# A helical minibinder against a spider Pre-C2HC domain-containing protein

Our starting design was a helical minibinder of 75 residues, set against a Pre-C2HC domain-containing protein from the spider Araneus ventricosus. Every structure and outcome here came from computation, and none from experiment.

The target sequence: MPGKRHPSIILYDLPNTITDQEVQEALRTYTEDGENLRTRFKLKGRKPDTSHWVMEAPRQHFLQLKRFRKIAVNWNMFQIKEFFHVKRCQFCQAFSHTRQNCKYTVPNCGICADRHSTSYCRSNFQLCINCEESNRNSGTNHNIRHRATDLSCPCYKKEIKAYKKTRDYL

The starting binder: QSFAERFFRILRRIGFSDGEARRVVRDLMDGRMTIEDMLDLMVDIEDRFGDDAIDRMQDFMRDNGRYFDKYMYYQ

The binder's helix 3 lay across the target's F41, L43, F83 and H85. Helix 4 ran beside the target strand carrying F41, K42 and K44, while helix 2 reached the target loop holding R99 and Q100. Acidic binder residues met the target's R5, R38 and R40.

## Helix 4 and the arginine patch

We began with F60L, in the binder's helix 4, where the phenylalanine had no lasting contact with the target. Swapped into the starting design, it left predicted binding about the same. The leucine made no lasting contact either, and gains and losses elsewhere apparently balanced out. The starting design remained the best design so far.

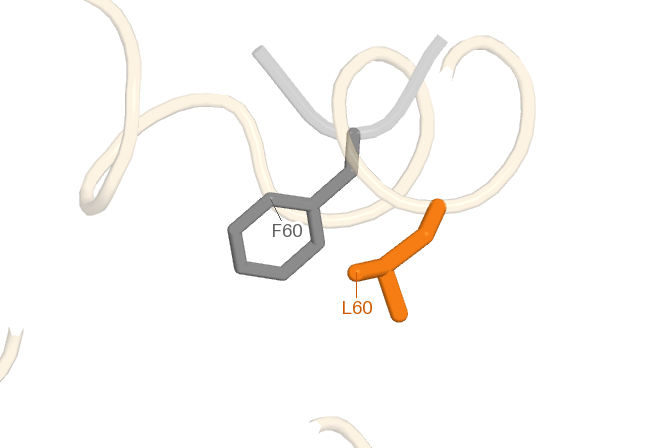
F60L, with no target residue near enough to draw; close-ups show old side chains in gray, new ones in orange and target residues in blue. Here and below, any dashes link polar atoms that lie close in one sampled model; only those that persist from model to model count as bonds in the text.

Round 2 tried E46A in helix 3. This glutamate lay against the target's R5 and formed salt bridges with its R38 and R40. Basically, the replacement pushed predicted binding downward, and it was dropped. The variant could not be placed reliably, but alanine has neither charge nor reach, so it probably left those arginines without a partner.

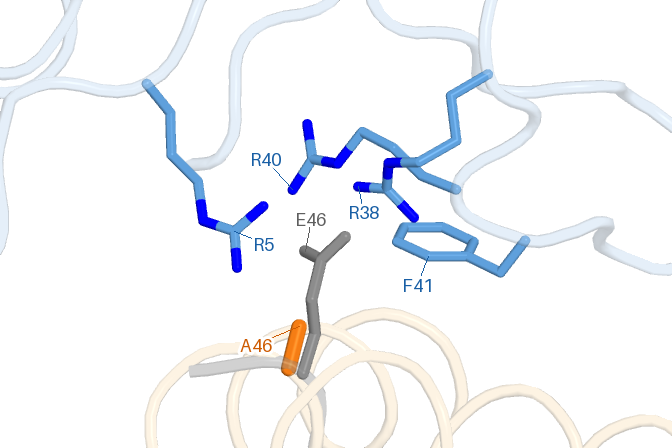
E46A laid onto the earlier design's pose, beside target R5, R38, R40 and F41.

## The target loops around H85 and R99

Round 3 combined R23S, D27Y and D69S. In helix 2, R23 hydrogen-bonded to the backbone of target Q100 and D27 paired with target R99; in helix 4, D69 paired with target K44. With these replacements, the binder was predicted to rank below the best design so far. Its position was uncertain. Giving up several polar links may have been costly, but we could not single one out.

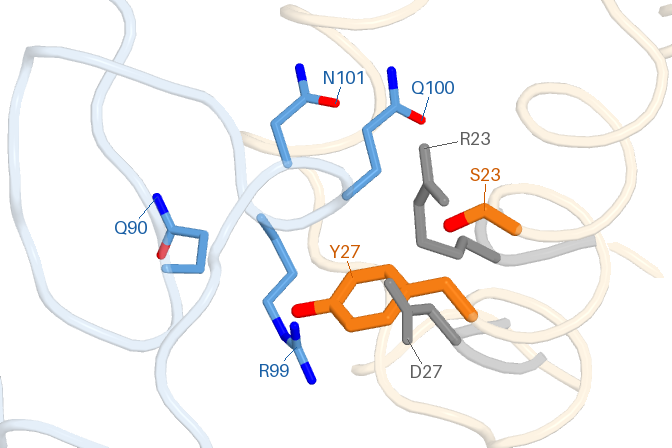
D27Y and R23S near target Q90, R99, Q100 and N101.

Next came V24M, T34N and D40W. The binder's V24 and T34 only grazed target Q100 and Q90, respectively, while D40, in helix 3, hydrogen-bonded to target H85 and rested on T98. Once all three were in the sequence, expected affinity was essentially unchanged, and they were not kept. Without a dependable model of the complex, we could not say how the bulky tryptophan was accommodated.

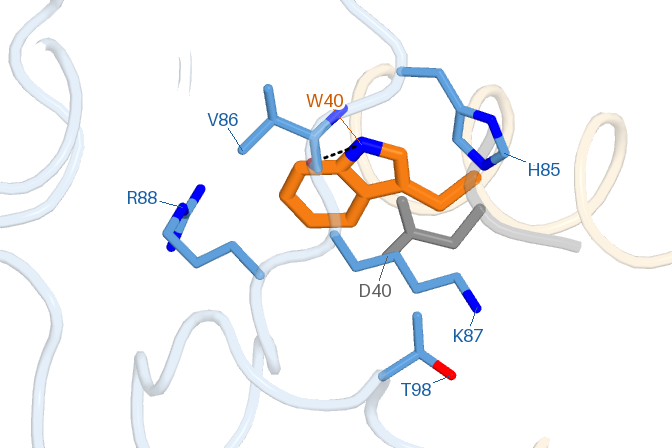
D40W beside target H85, V86, K87, R88 and T98.

## Around the target's R38 and Q90

Round 5 made D51F in helix 4, replacing an aspartate that formed a salt bridge with target R38. Against the target, the variant was predicted to perform on par with the best design so far, which we kept. The binding mode was unclear, though the tie hinted that this salt bridge was dispensable in the starting design.

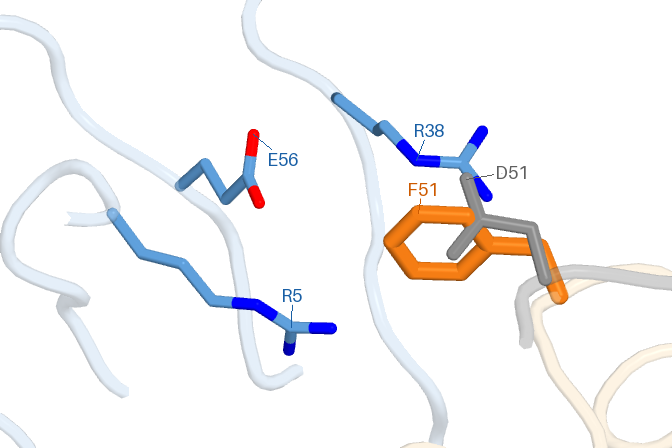
D51F near target R5, R38 and E56.

Round 6 brought together R23Q, E46Q and Q58W. The binder's R23 bonded to the target's Q100 backbone, and E46 sat among the arginines. Q58, in helix 4, leaned on target F41 and K42 and hydrogen-bonded to the K42 backbone. Swapped in together, these impaired predicted binding. No trustworthy arrangement emerged. Neutralizing E46 was a plausible cause, given round 2, but the other replacements could also have contributed.

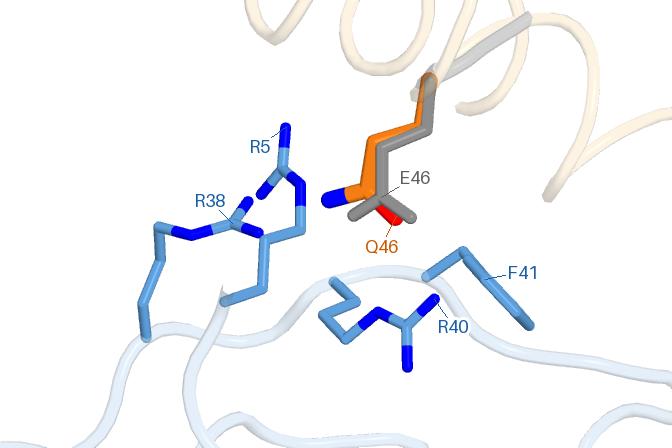
E46Q laid onto the earlier design's pose, with target R5, R38, R40 and F41.

In round 7, D51N turned the partner of target R38 into an amide of similar size. Basically, this moved predicted binding neither way, and it was set aside. The asparagine only brushed R38, and the binder's L39 and Y73 lost contact with target H85 and K44, respectively. Again, the starting design seemed to manage without this charge.

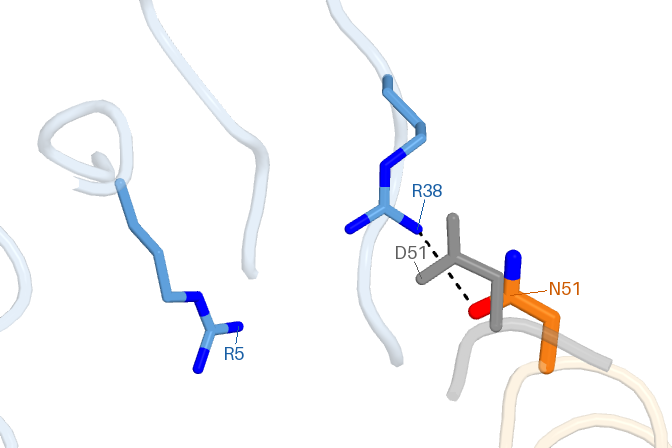
D51N beside target R5 and R38.

Then came T34Q, in the loop before helix 3, where the threonine scarcely reached target Q90. With T34Q, the binder likely ranked alongside the best design so far, so the threonine stayed. Glutamine hardly reached Q90 either, suggesting a peripheral position. Elsewhere, the binder's D69 and Y74 took over from Y73 in resting against target K44.

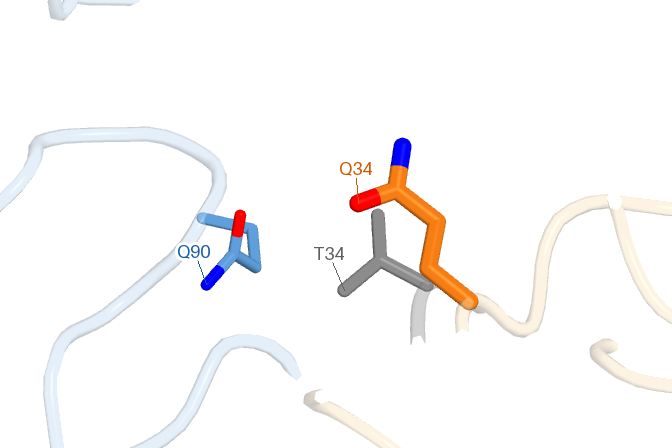
T34Q next to target Q90.

Round 9 combined D27T, R32T and E46A. The binder's D27 paired with target R99, its loop residue R32 sat close to that same positive charge, and E46 bridged target R38 and R40. Once these were in, predicted affinity was lower, and the placement was doubtful. Removing R32 might have eased repulsion, but any benefit did not rescue a variant carrying E46A, already unfavorable alone.

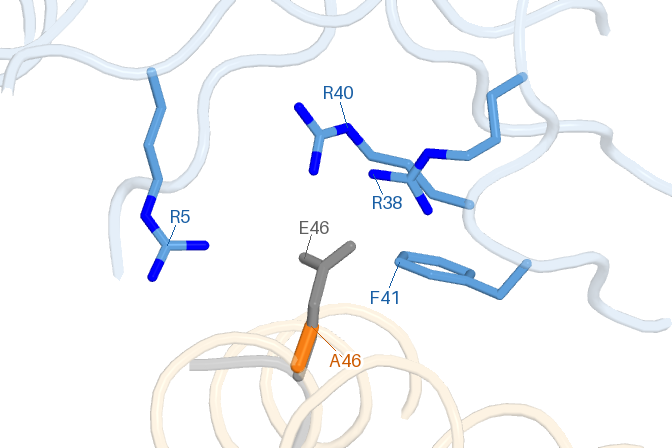
E46A with target R5, R38, R40 and F41.

Round 10 tried V43L, E46D and D51N. The binder's V43, in helix 3, nestled against target F41 and H85, while E46 and D51 shared target R38. Against the target, this variant was predicted to perform worse than the best design so far. We had no reliable geometry. Aspartate keeps the charge but is one carbon shorter, so reach may matter at position 46, although crowding by the leucine was also possible.

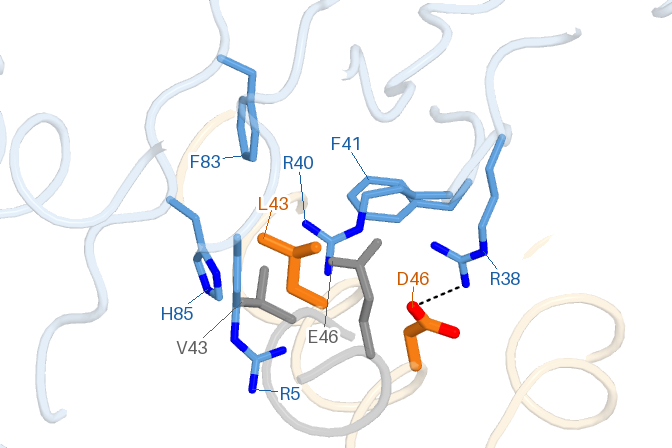
V43L and E46D among target R5, R38, R40, F41, F83 and H85.

Round 11 made D51E, lengthening the acid that paired with target R38. Swapped into the best design so far, still the starting sequence, it did not appreciably alter predicted binding and was not retained. The model left the placement unresolved. On this background, position 51 appeared indifferent among aromatic, amide and acidic side chains.

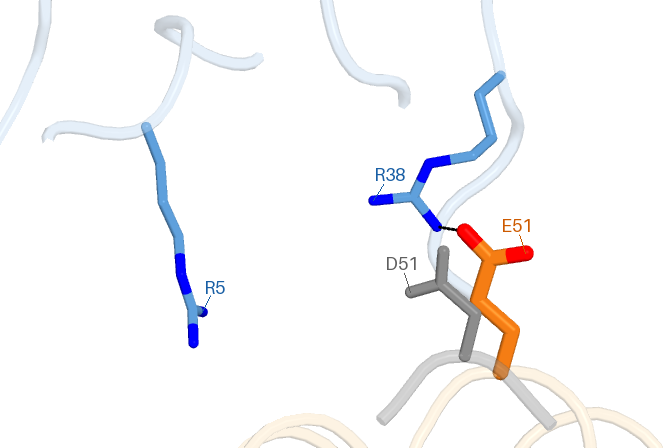
D51E near target R5 and R38.

## The target's F41 and its surroundings

Round 12 tried M42L in helix 3, where the methionine lay against target F41. Basically, M42L pushed predicted binding sharply upward, and this became the best design so far. Leucine sat on the same ring, while the binder's D27 lost its salt bridge to target R99 and Y73 left target K44. Those contacts did not explain so large a gain. Perhaps the branched, less flexible leucine fitted the ring more snugly.

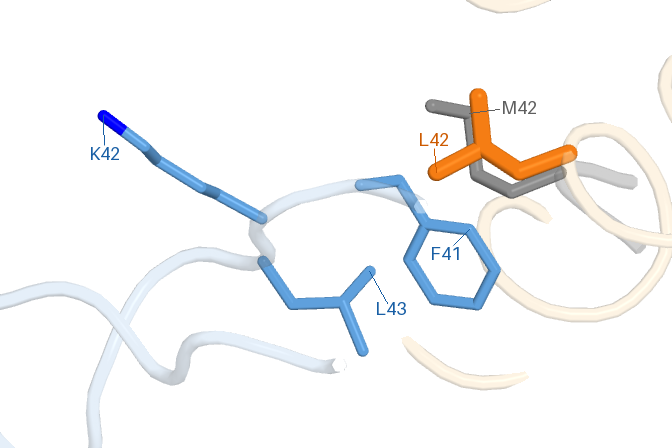
M42L against target F41, K42 and L43.

With M42L carried forward, round 13 made D51A. In this design, the aspartate formed salt bridges with target R5 and R38, pressed against R38 and hydrogen-bonded to it through the backbone. With D51A, the binder was predicted to rank below the best design so far. Alanine barely met R38, and the binder's E46 picked up that arginine while losing its packing on R5. Position 51 may have mattered more now that it was more engaged, though alanine was never tried on the earlier background.

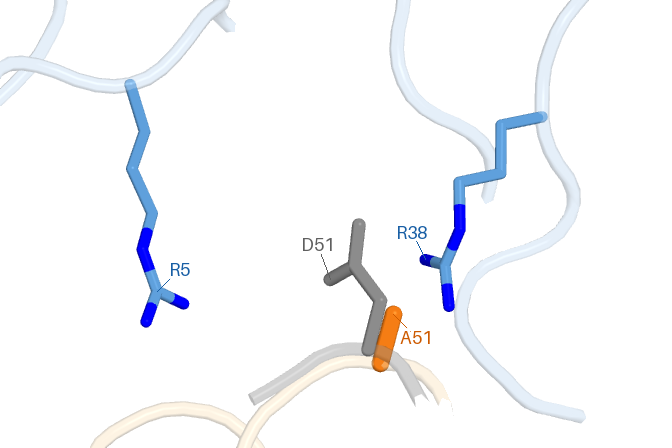
D51A beside target R5 and R38.

Round 14 made M72F in helix 4, where the methionine had no persistent target contact. Once it was in the sequence, predicted affinity was far lower. The phenylalanine did reach target L43, and other contacts appeared. But the binder's I54 left target F41, Q58 traded its bond to the target's K42 backbone for one to the R40 backbone, and E46 lost its salt bridge to target R5. The added bulk probably shifted the binder off a better fit.

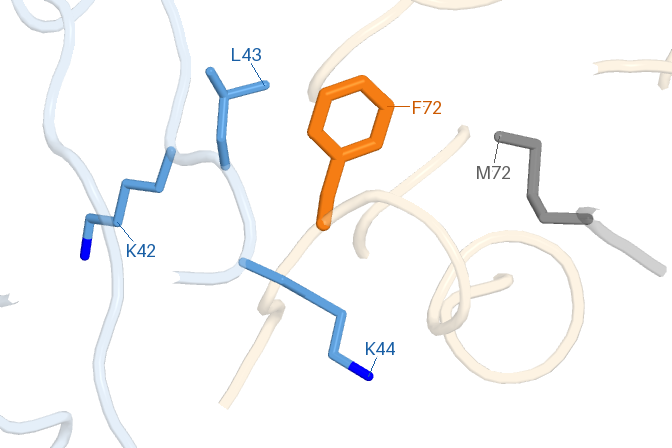
M72F near target K42, L43 and K44, with the old binder laid onto the new pose.

Round 15 combined D27S, I35S and E46N. The binder's D27 now only skimmed target Q100, and I35, in helix 3, skimmed target K44, while E46 formed salt bridges with target R5 and R40. Against the target, the variant was predicted to perform far worse than the best design so far. It had no convincing placement. The lost glutamate was the natural suspect, though this round did not isolate it.

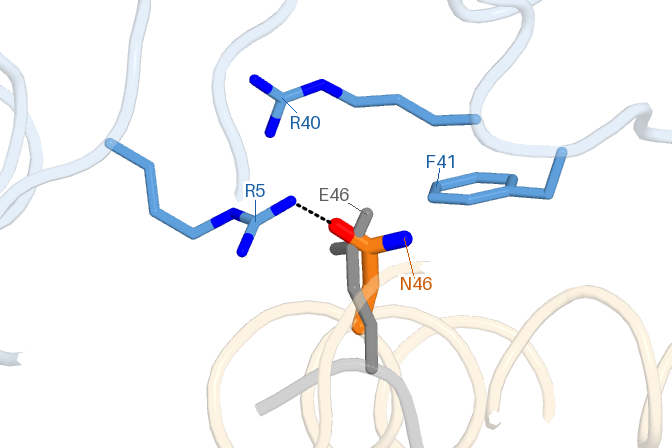
E46N with target R5, R40 and F41.

Round 16 tried Q58I, replacing the glutamine that rested on target F41 and hydrogen-bonded to the K42 backbone. Swapped into the best design so far, it severely impaired predicted binding. Where the variant sat was uncertain. Isoleucine cannot make that side-chain hydrogen bond, nor could the tryptophan of round 6 copy glutamine's geometry, so a slender amide probably suited this strand edge.

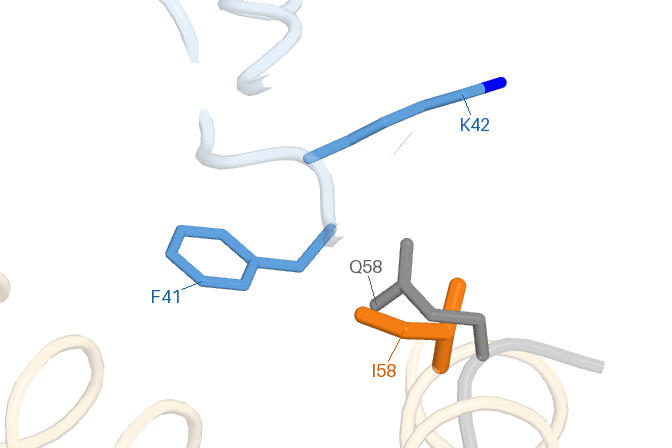
Q58I beside target F41 and K42.

Round 17 combined I35Q, L39V and Y73G. The binder's I35 lightly touched target K44, L39 covered target F41, L43, F83 and H85, and Y73, in the tail, no longer had a stable contact. Basically, the trio pushed predicted binding upward, and all three were kept. The binder's Q35 hydrogen-bonded to the target's K44 backbone, V39 retained L43 and F83, G73 made no steady contact, and E36 gained a hydrogen bond to target Q90. The new bonds may have helped, but no replacement could claim the credit alone.

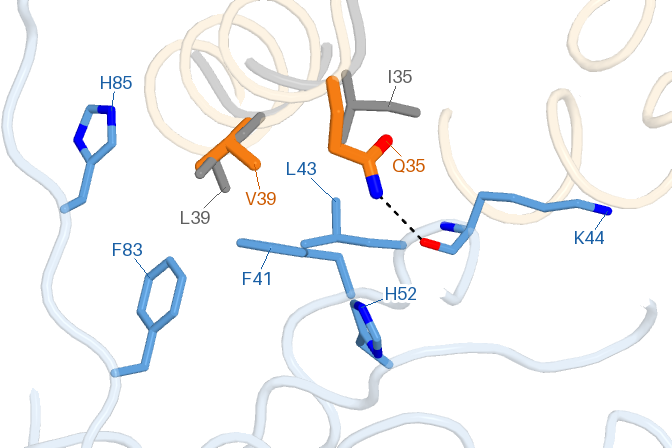
L39V and I35Q among target F41, L43, K44, H52, F83 and H85.

## The interface as a whole

The best design overall carried I35Q, L39V, M42L and Y73G. Its interface was modelled with confidence, and its predicted binding was far better than that of the starting design.

The final binder: QSFAERFFRILRRIGFSDGEARRVVRDLMDGRMTQEDMVDLLVDIEDRFGDDAIDRMQDFMRDNGRYFDKYMGYQ

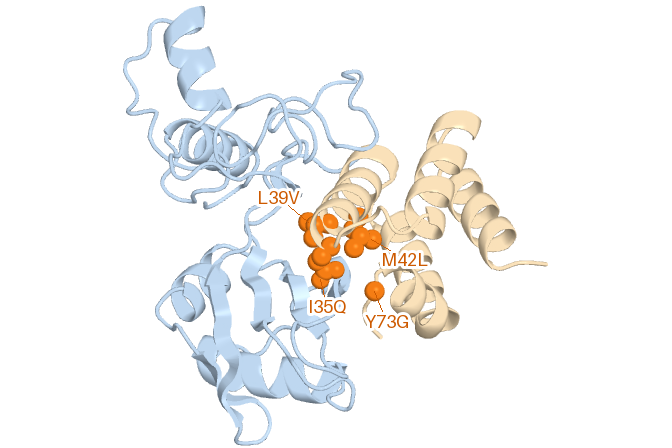
The final complex, with the target in pale blue, the binder in pale orange and the side chains that differ from the start as orange spheres.

So what did this target want? The predictions favored a compact hydrophobic center: the binder's L42, V43 and I54 around target F41, with V39 on target L43 and F83. Leucine at position 42 was the clearest single gain.

Beside that center, they favored acids facing the target's R5, R38 and R40. Every variant lacking glutamate at binder position 46 fared worse, and aspartate at 51 beat alanine once L42 was present. Along the target strand, they favored glutamine at binder position 58, bonding to the K42 backbone, and possibly another at 35, bonding to the K44 backbone.

The predictions argued against stripping the charge from position 46, putting isoleucine at 58, or forcing an aromatic ring into 72, where a new contact came at the apparent expense of the fit around the target's F41.